# Mutating a minibinder against a Brevundimonas DUF6950 family protein

Target, a DUF6950 family protein from Brevundimonas: MMNSPCGVGSPIAAPSTSAVKPSGFGVPETRRLAISSLDCEARSLRQSEERVELDAFLERMACRAFDDGVADCGLVLADWVMTVRGCDDPAAHLRGQYRTLRGRVRLLRRLGEMEAVVTDCADRAGLQKTANPVRGDVGVIEKSGQLYGGICLGQRWALQGDGLVTWVPDRIICAWSV

Starting minibinder: VRIEEIDDDDDDDEDDLLLELTSPDGTRYRIVVIREDGRWTPVFVEPMSRADMYAVLLYVYRKLNQ

Here is the predicted structure of the unmutated complex.
Amino acid sequence: MMNSPCGVGSPIAAPSTSAVKPSGFGVPETRRLAISSLDCEARSLRQSEERVELDAFLERMACRAFDDGVADCGLVLADWVMTVRGCDDPAAHLRGQYRTLRGRVRLLRRLGEMEAVVTDCADRAGLQKTANPVRGDVGVIEKSGQLYGGICLGQRWALQGDGLVTWVPDRIICAWSV
Amino acid sequence: VRIEEIDDDDDDDEDDLLLELTSPDGTRYRIVVIREDGRWTPVFVEPMSRADMYAVLLYVYRKLNQ
Repeated sequence: MMNSPCGVGSPIAAPSTSAVKPSGFGVPETRRLAISSLDCEARSLRQSEERVELDAFLERMACRAFDDGVADCGLVLADWVMTVRGCDDPAAHLRGQYRTLRGRVRLLRRLGEMEAVVTDCADRAGLQKTANPVRGDVGVIEKSGQLYGGICLGQRWALQGDGLVTWVPDRIICAWSV
Repeated sequence: VRIEEIDDDDDDDEDDLLLELTSPDGTRYRIVVIREDGRWTPVFVEPMSRADMYAVLLYVYRKLNQ
């Protein structure tokens, strides 16, 4: 069975609408400890939880057919961010706005292409950019001249195709810490 | 390499075209061709070989943009 991830080989320039999530991510809400100690403990717990959740998420991607406007390589990033962060859907404005390949291409062109669209969604979720993505982070990668949304696994990135597709990208365009 | 224009019943966008390329190994790729300023321009959405991409570019040049 052929696994073809979604993607559009165009630059993206659409502006972001908002990045409303406050900083303070990872700080427990009820009991204060030394900030550095508490931050280290919160980071460690989150990394462990993200590892387990990512494995389960990847299994779901592997069992899932590609479906424009429902389960594609861009929207799956939003699904993953919601799973980890418990935030409102950063791609709510995109769901249901296209159902076909031609519809996806038209929408991406209107919104400034893949990088701009994913950047806007990342801003809506309050994600911070990272130059050194790690397992579980999200981003836009380039493969064979085309741009795709993906989830970092390390050297390889996971993408939604007909099932799970993994690639070593030719280039990482932009990425955000999740 | 074979390239054909295909019609997707679920999409009535009169400006865009959908092409299907069948690679020599039988793998099928879809390419959206958009209309920009009086000419057709392919948008590649799947990773494909440079040879296959070149075949699409020649098809668009020769058959669509005459």

The site centres on a target helix bearing hydrophobic L101 and V105 and positively charged R102, R106 and R109. The binder meets it with strands and an acidic loop, while another loop reaches target Q146, Y148 and W167.

All structures and outcomes here are computed predictions, not laboratory measurements. Each round mutates the working design, the best binder so far. Residues numbered above 66 are the target's, and lower numbers are the binder's unless marked otherwise.

## Round 1: R2E/R30Q/V32I/L58E

Problem: On strand 3, R30 touches L101, and V32 rests against L101, R102 and V105. R2 and L58 lack steady target contacts. How do these mutations fare?

Solution: The variant ranks far lower, with no reliable pose. Isoleucine may crowd the target helix, or E58 may destabilize the binder's own helix.

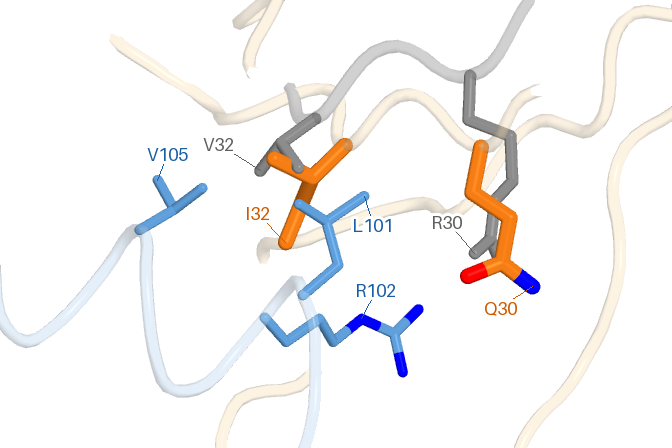
V32I and R30Q appear near L101, R102 and V105, with old side chains gray, new ones orange and target residues blue. These views use one predicted model apiece and draw its polar contacts as dashes; only those that persist from model to model count as bonds in the text.

## Round 2: D16L/R35A/V45S

Problem: Loop residue D16 has a backbone hydrogen bond with R102, R35 grazes R109, and V45 touches L101. What follows from replacing them?

Solution: Binding is predicted to weaken, and placement becomes uncertain. Serine may cover L101 less well than valine, though its effect is not isolated.

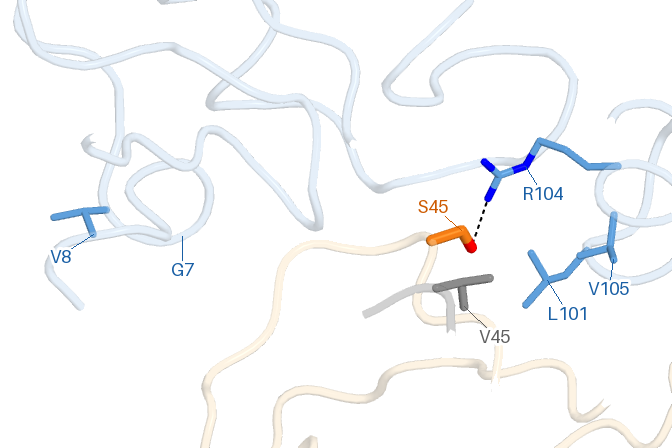
V45S is shown near target L101, R104 and V105.

## Round 3: D11L/E36D/M53G

Problem: D11 and E36 form salt bridges with R106 and R109 respectively, while helical M53 brushes S144 and Q146. Where does this variant rank?

Solution: It ranks lower, without a dependable pose. Removing one acid and shortening another may cost charge pairing, and glycine may loosen the helix.

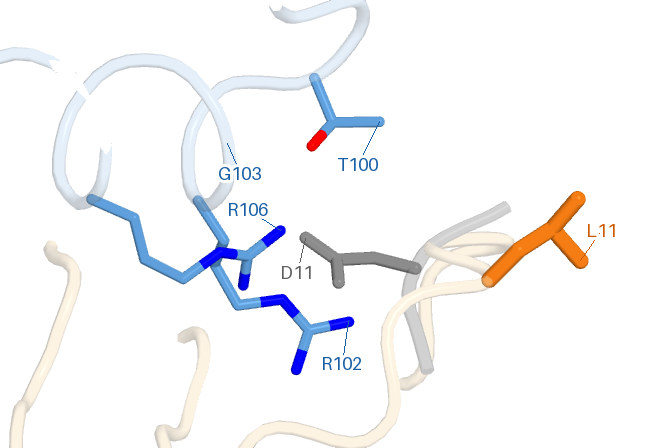
D11L is laid onto the earlier pose beside target R102 and R106.

## Round 4: D11T/L18F/V32M/F44L

Problem: D11 pairs with R106, L18 and V32 meet R102, and F44 touches Q146. What happens when all four change?

Solution: The result is far inferior by the score and cannot be placed reliably. Larger side chains at 18 and 32 may hold the strands away from the target helix.

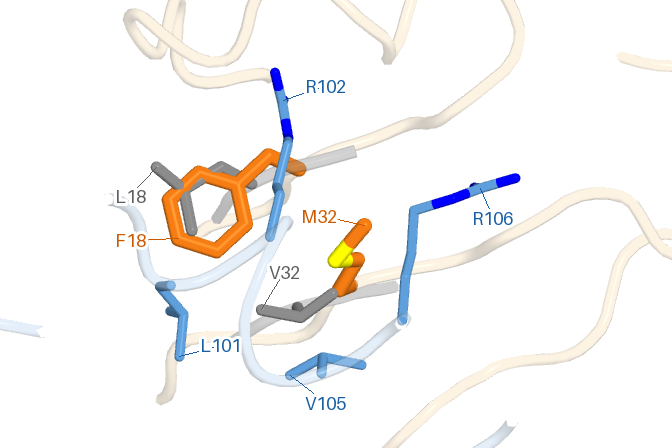
V32M and L18F appear with target L101, R102, V105 and R106.

## Round 5: L18Q/V32L/E36W/F44S

Problem: L18 and V32 lie against the target helix, E36 pairs with R109, and F44 meets Q146. How does predicted binding respond?

Solution: It is predicted to diminish sharply, and no clear pose emerges. Plausible costs are the lost charge at 36 and reduced hydrophobic surface at 18 and 44.

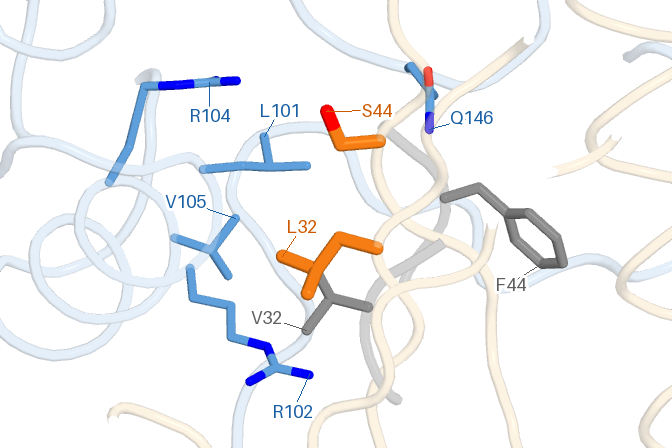
V32L and F44S appear with target L101, R102, V105 and Q146.

## Round 6: D13N/V45T/E46D

Problem: In the loops, D13 pairs with R106, V45 touches L101, and E46 skims target S4, Q146 and Y148. What do these conservative mutations do?

Solution: They are predicted to strengthen binding greatly, giving a new working design. N13 lies against R102 with a backbone hydrogen bond. T45 keeps L101 and adds a backbone hydrogen bond to Y148, while D46 touches only lightly.

Elsewhere D8 gains T100, D9 gains R99 and I34 gains R106, though D11 loses its salt bridge. Both loops seem to settle better, but no single mutation can take the credit.

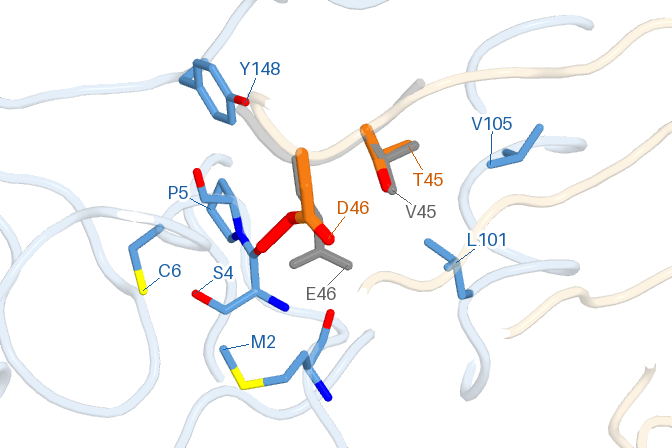
V45T and E46D appear with target S4, L101 and Y148.

## Round 7: D7P/D9P/I34V/E36D

Problem: D7 pairs with R102, D9 has a backbone bond to R99, and I34 and E36 both meet R106 and R109. What comes of two prolines and two shorter side chains?

Solution: The design ranks far lower. Neither proline holds a contact, D8 and D10 leave T100, and V34 loses R106, although D36 keeps both salt bridges. The prolines probably distort the acidic loop.

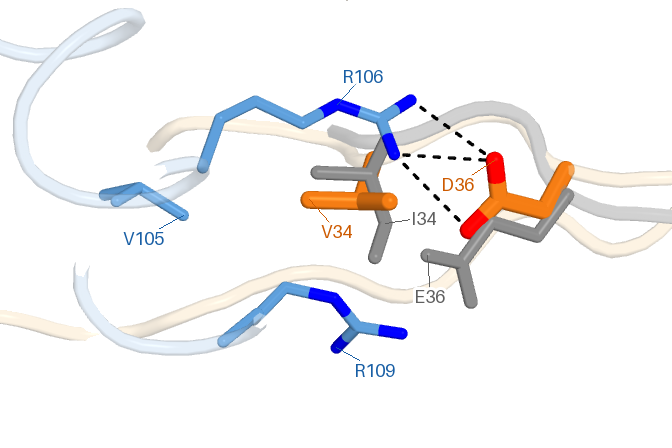
I34V and E36D are drawn beside target V105, R106 and R109.

## Round 8: D10N/N13T/F44I/D46I

Problem: D10 hydrogen-bonds to T100 and N13 to R102, while F44 and D46 make glancing contacts. How do these loop mutations compare with the working design?

Solution: They are far inferior by the score, with no trustworthy pose. Three new beta-branched residues may disfavor the loop shapes that fit the target.

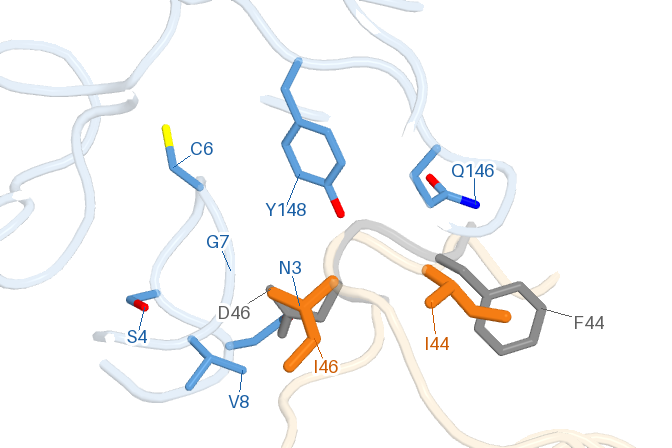
D46I and F44I appear near target S4, Q146 and Y148.

## Round 9: V32I/I34V/R35T/D46Y

Problem: V32 and I34 cover the target helix, R35 has a backbone bond to R106, and D46 grazes target S4. What is the effect?

Solution: Binding is predicted to weaken greatly, leaving the pose unresolved. Reshaping strand 3 may spoil its fit, or tyrosine may be too bulky at 46.

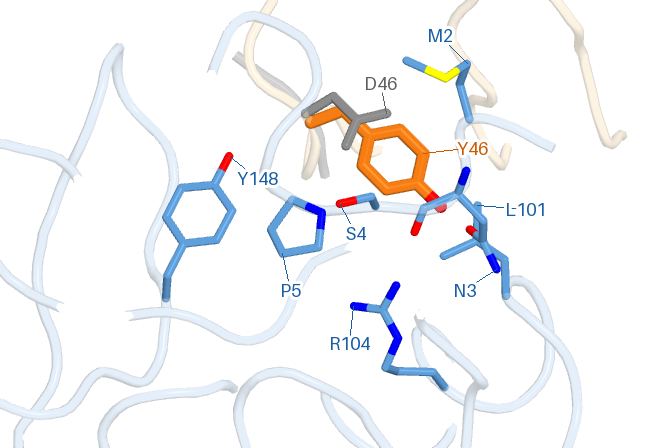
D46Y is overlaid on the earlier pose near target S4, L101 and Y148.

## Round 10: D8F/D10P/Y29F/I34T

Problem: D8 pairs with R102, D10 bonds to T100, and I34 meets R106 and R109. Y29 has no steady partner. Where does this set land?

Solution: It ranks far lower and lacks a credible pose. The loop gives up two acids near a basic surface, and threonine may cover the arginine stems poorly.

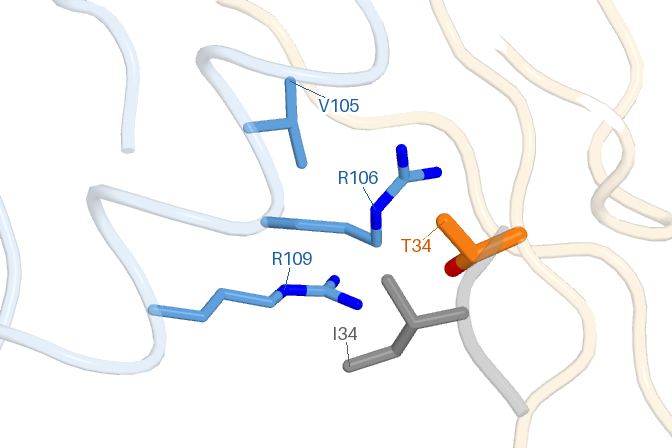
I34T is shown with target V105, R106 and R109.

## Round 11: N13E/L18R/D46Y

Problem: N13 and L18 both rest against R102, while D46 is peripheral. What do two new charges and a ring bring?

Solution: They are predicted to diminish binding greatly, with placement uncertain. R18 may repel R102, although the other mutations could also contribute.

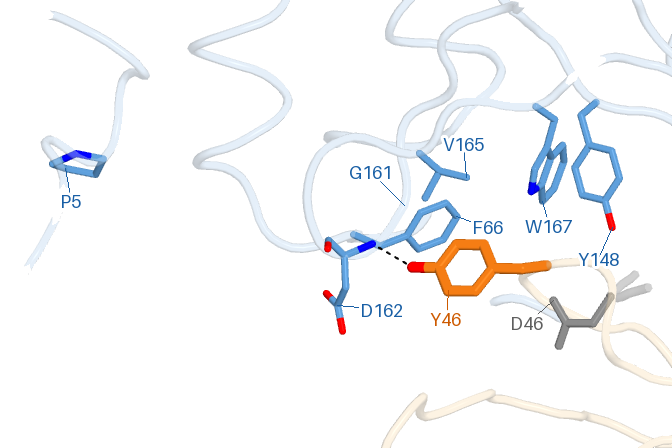
D46Y appears with target P5, F66, Y148 and W167.

## Round 12: D7S/S23A/M53K/L57E

Problem: D7 forms a salt bridge with R102. S23 on strand 2 and helical M53 and L57 have no steady target contacts. Does changing them matter?

Solution: The variant is superior by the score and becomes the working design. K53 hydrogen-bonds to the backbone of S144 and P47 gains K143, while S7, A23 and E57 make no lasting contact. Lysine's long reach may secure this edge of the site, though it is not tested alone.

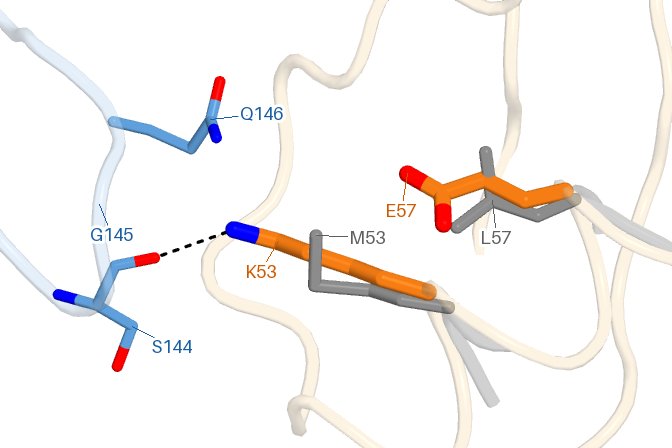
M53K and L57E appear beside target S144, G145 and Q146.

## Round 13: T27D/V32M/D46F

Problem: T27 and D46 now touch target M2 and S4 respectively, and V32 sits on the target helix. How do their replacements fare?

Solution: They rank far lower, with no settled pose. Methionine and phenylalanine may both need more room than the interface offers.

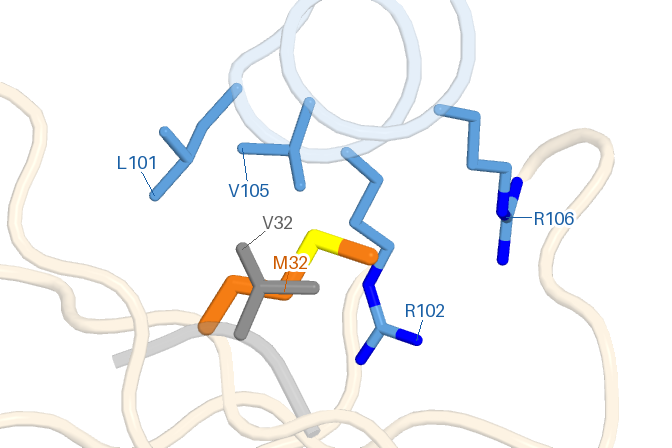
V32M is drawn with target L101, R102, V105 and R106.

## Round 14: E14D/L17V/R28L

Problem: E14 and L17 only brush R102, and R28 on strand 3 touches target M1. What does shortening all three do?

Solution: It is predicted to weaken binding greatly. None of the new residues holds a contact. D16 gains a salt bridge with R102, but D9 loses R99, N13 its packing against R102, and I34 its contact with R106. Peripheral residues may therefore help position the loop.

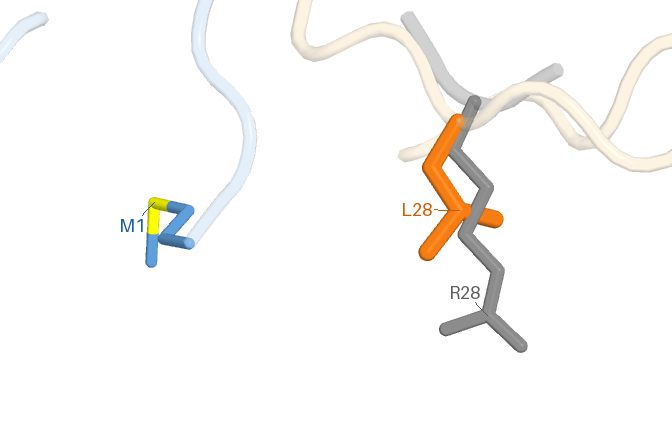
R28L is shown beside target M1.

## Round 15: D10E/N13Y/R35Y/E36D

Problem: D10 bonds to T100, N13 and R35 have backbone bonds to R102 and R106 respectively, and E36 pairs with R106 and R109. What changes?

Solution: The ranking stays about level, so the working design stands. Both backbone bonds and both salt bridges survive, which may explain the tolerance. Y13 adds G103 and R106, and D11 gains T100 and R102, perhaps offsetting E10's fainter contact and bonds lost at D8 and D9.

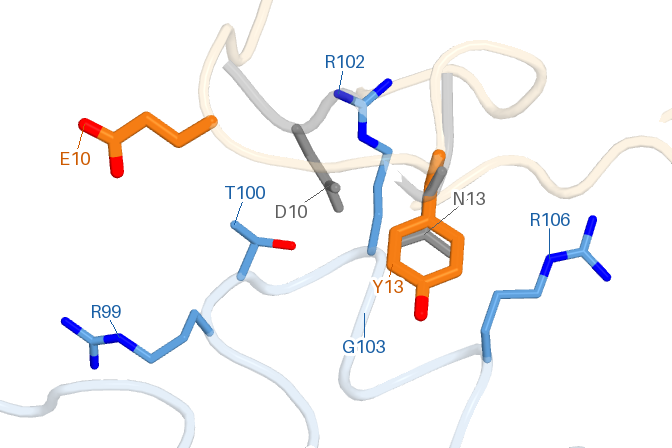
N13Y and D10E appear with target T100, R102, G103 and R106.

## Round 16: D11Q/V32Y/P47S/K53T

Problem: D11 grazes R99, V32 meets the target helix, P47 lies against K143 and W167, and K53 bonds to S144. How does this combination do?

Solution: It is far inferior by the score, and its pose is unreliable. Tyrosine may overfill position 32, while serine and threonine may surrender the contacts around S144.

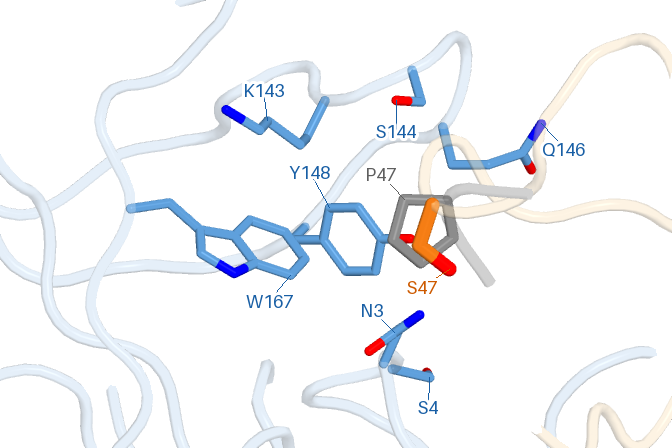
P47S is laid onto the earlier pose near target K143, Y148 and W167.

## Round 17: D9W/L17Q/T45L/P47T

Problem: D9 and T45 have backbone bonds to R99 and Y148 respectively, L17 skims R102, and P47 meets K143 and W167. What is predicted?

Solution: Binding is predicted to diminish steeply, with no convincing pose. Replacing T45 and P47 together may reshape the loop facing the target's aromatic residues.

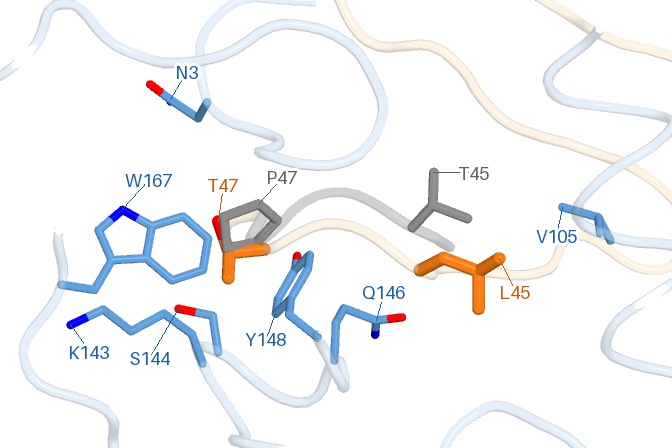
P47T and T45L are overlaid on the earlier pose near target K143, Y148 and W167.

## Round 18: D16M/L17P/F44N/P47N

Problem: D16 bonds to R102 and pairs with R106, L17 and F44 touch lightly, and P47 meets K143 and W167. Where does this variant rank?

Solution: It ranks far lower, and the pose shifts. M16 keeps the backbone bond and lies along the target helix, but I34, R35 and E36 lose interactions with R106, and N47 merely grazes Q146. The added packing apparently cannot repay these losses.

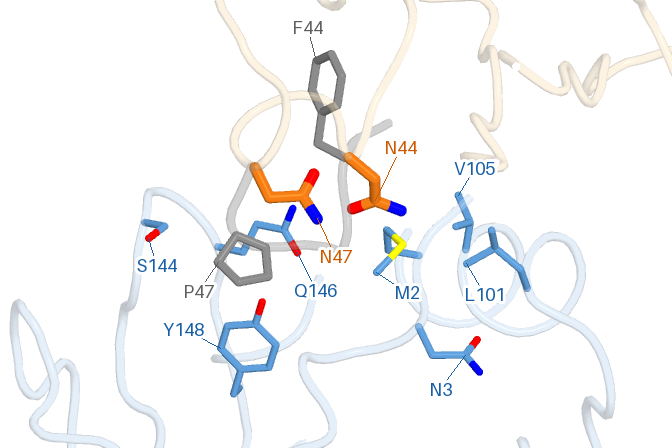
P47N and F44N appear with target L101, Q146 and Y148.

## What this target wants

The best design comes from round 12, carries D7S/D13N/S23A/V45T/E46D/M53K/L57E and ranks far higher than the start.

Final sequence: VRIEEISDDDDDNEDDLLLELTAPDGTRYRIVVIREDGRWTPVFTDPMSRADKYAVELYVYRKLNQ

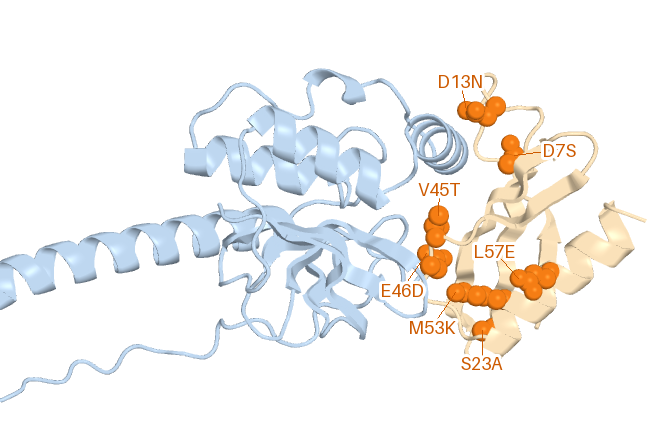
The final complex shows the target in pale blue and the binder in pale orange, with side chains that differ from the start as orange spheres.

The predictions favor compact hydrophobic side chains against the target helix, as at L18, V32, I34 and V43. Around them, acids at 8, 16 and 36 pair with its arginines, and D10 bonds to T100. Positions 13 and 35 make backbone bonds that can survive a change to tyrosine. Across the site, the favored set is a small threonine at 45 for L101 and Y148, proline at 47 for K143 and W167, and a long hydrogen-bond donor at 53 for S144. Binder residues 27 to 30 and D46 meet the target's N-terminus.

The predictions disfavor extra bulk at 32, large hydrophobic residues at 46, prolines in the acidic loop, and replacement of L18, I34 or P47. Because every mutation comes in a group, these preferences remain inferences.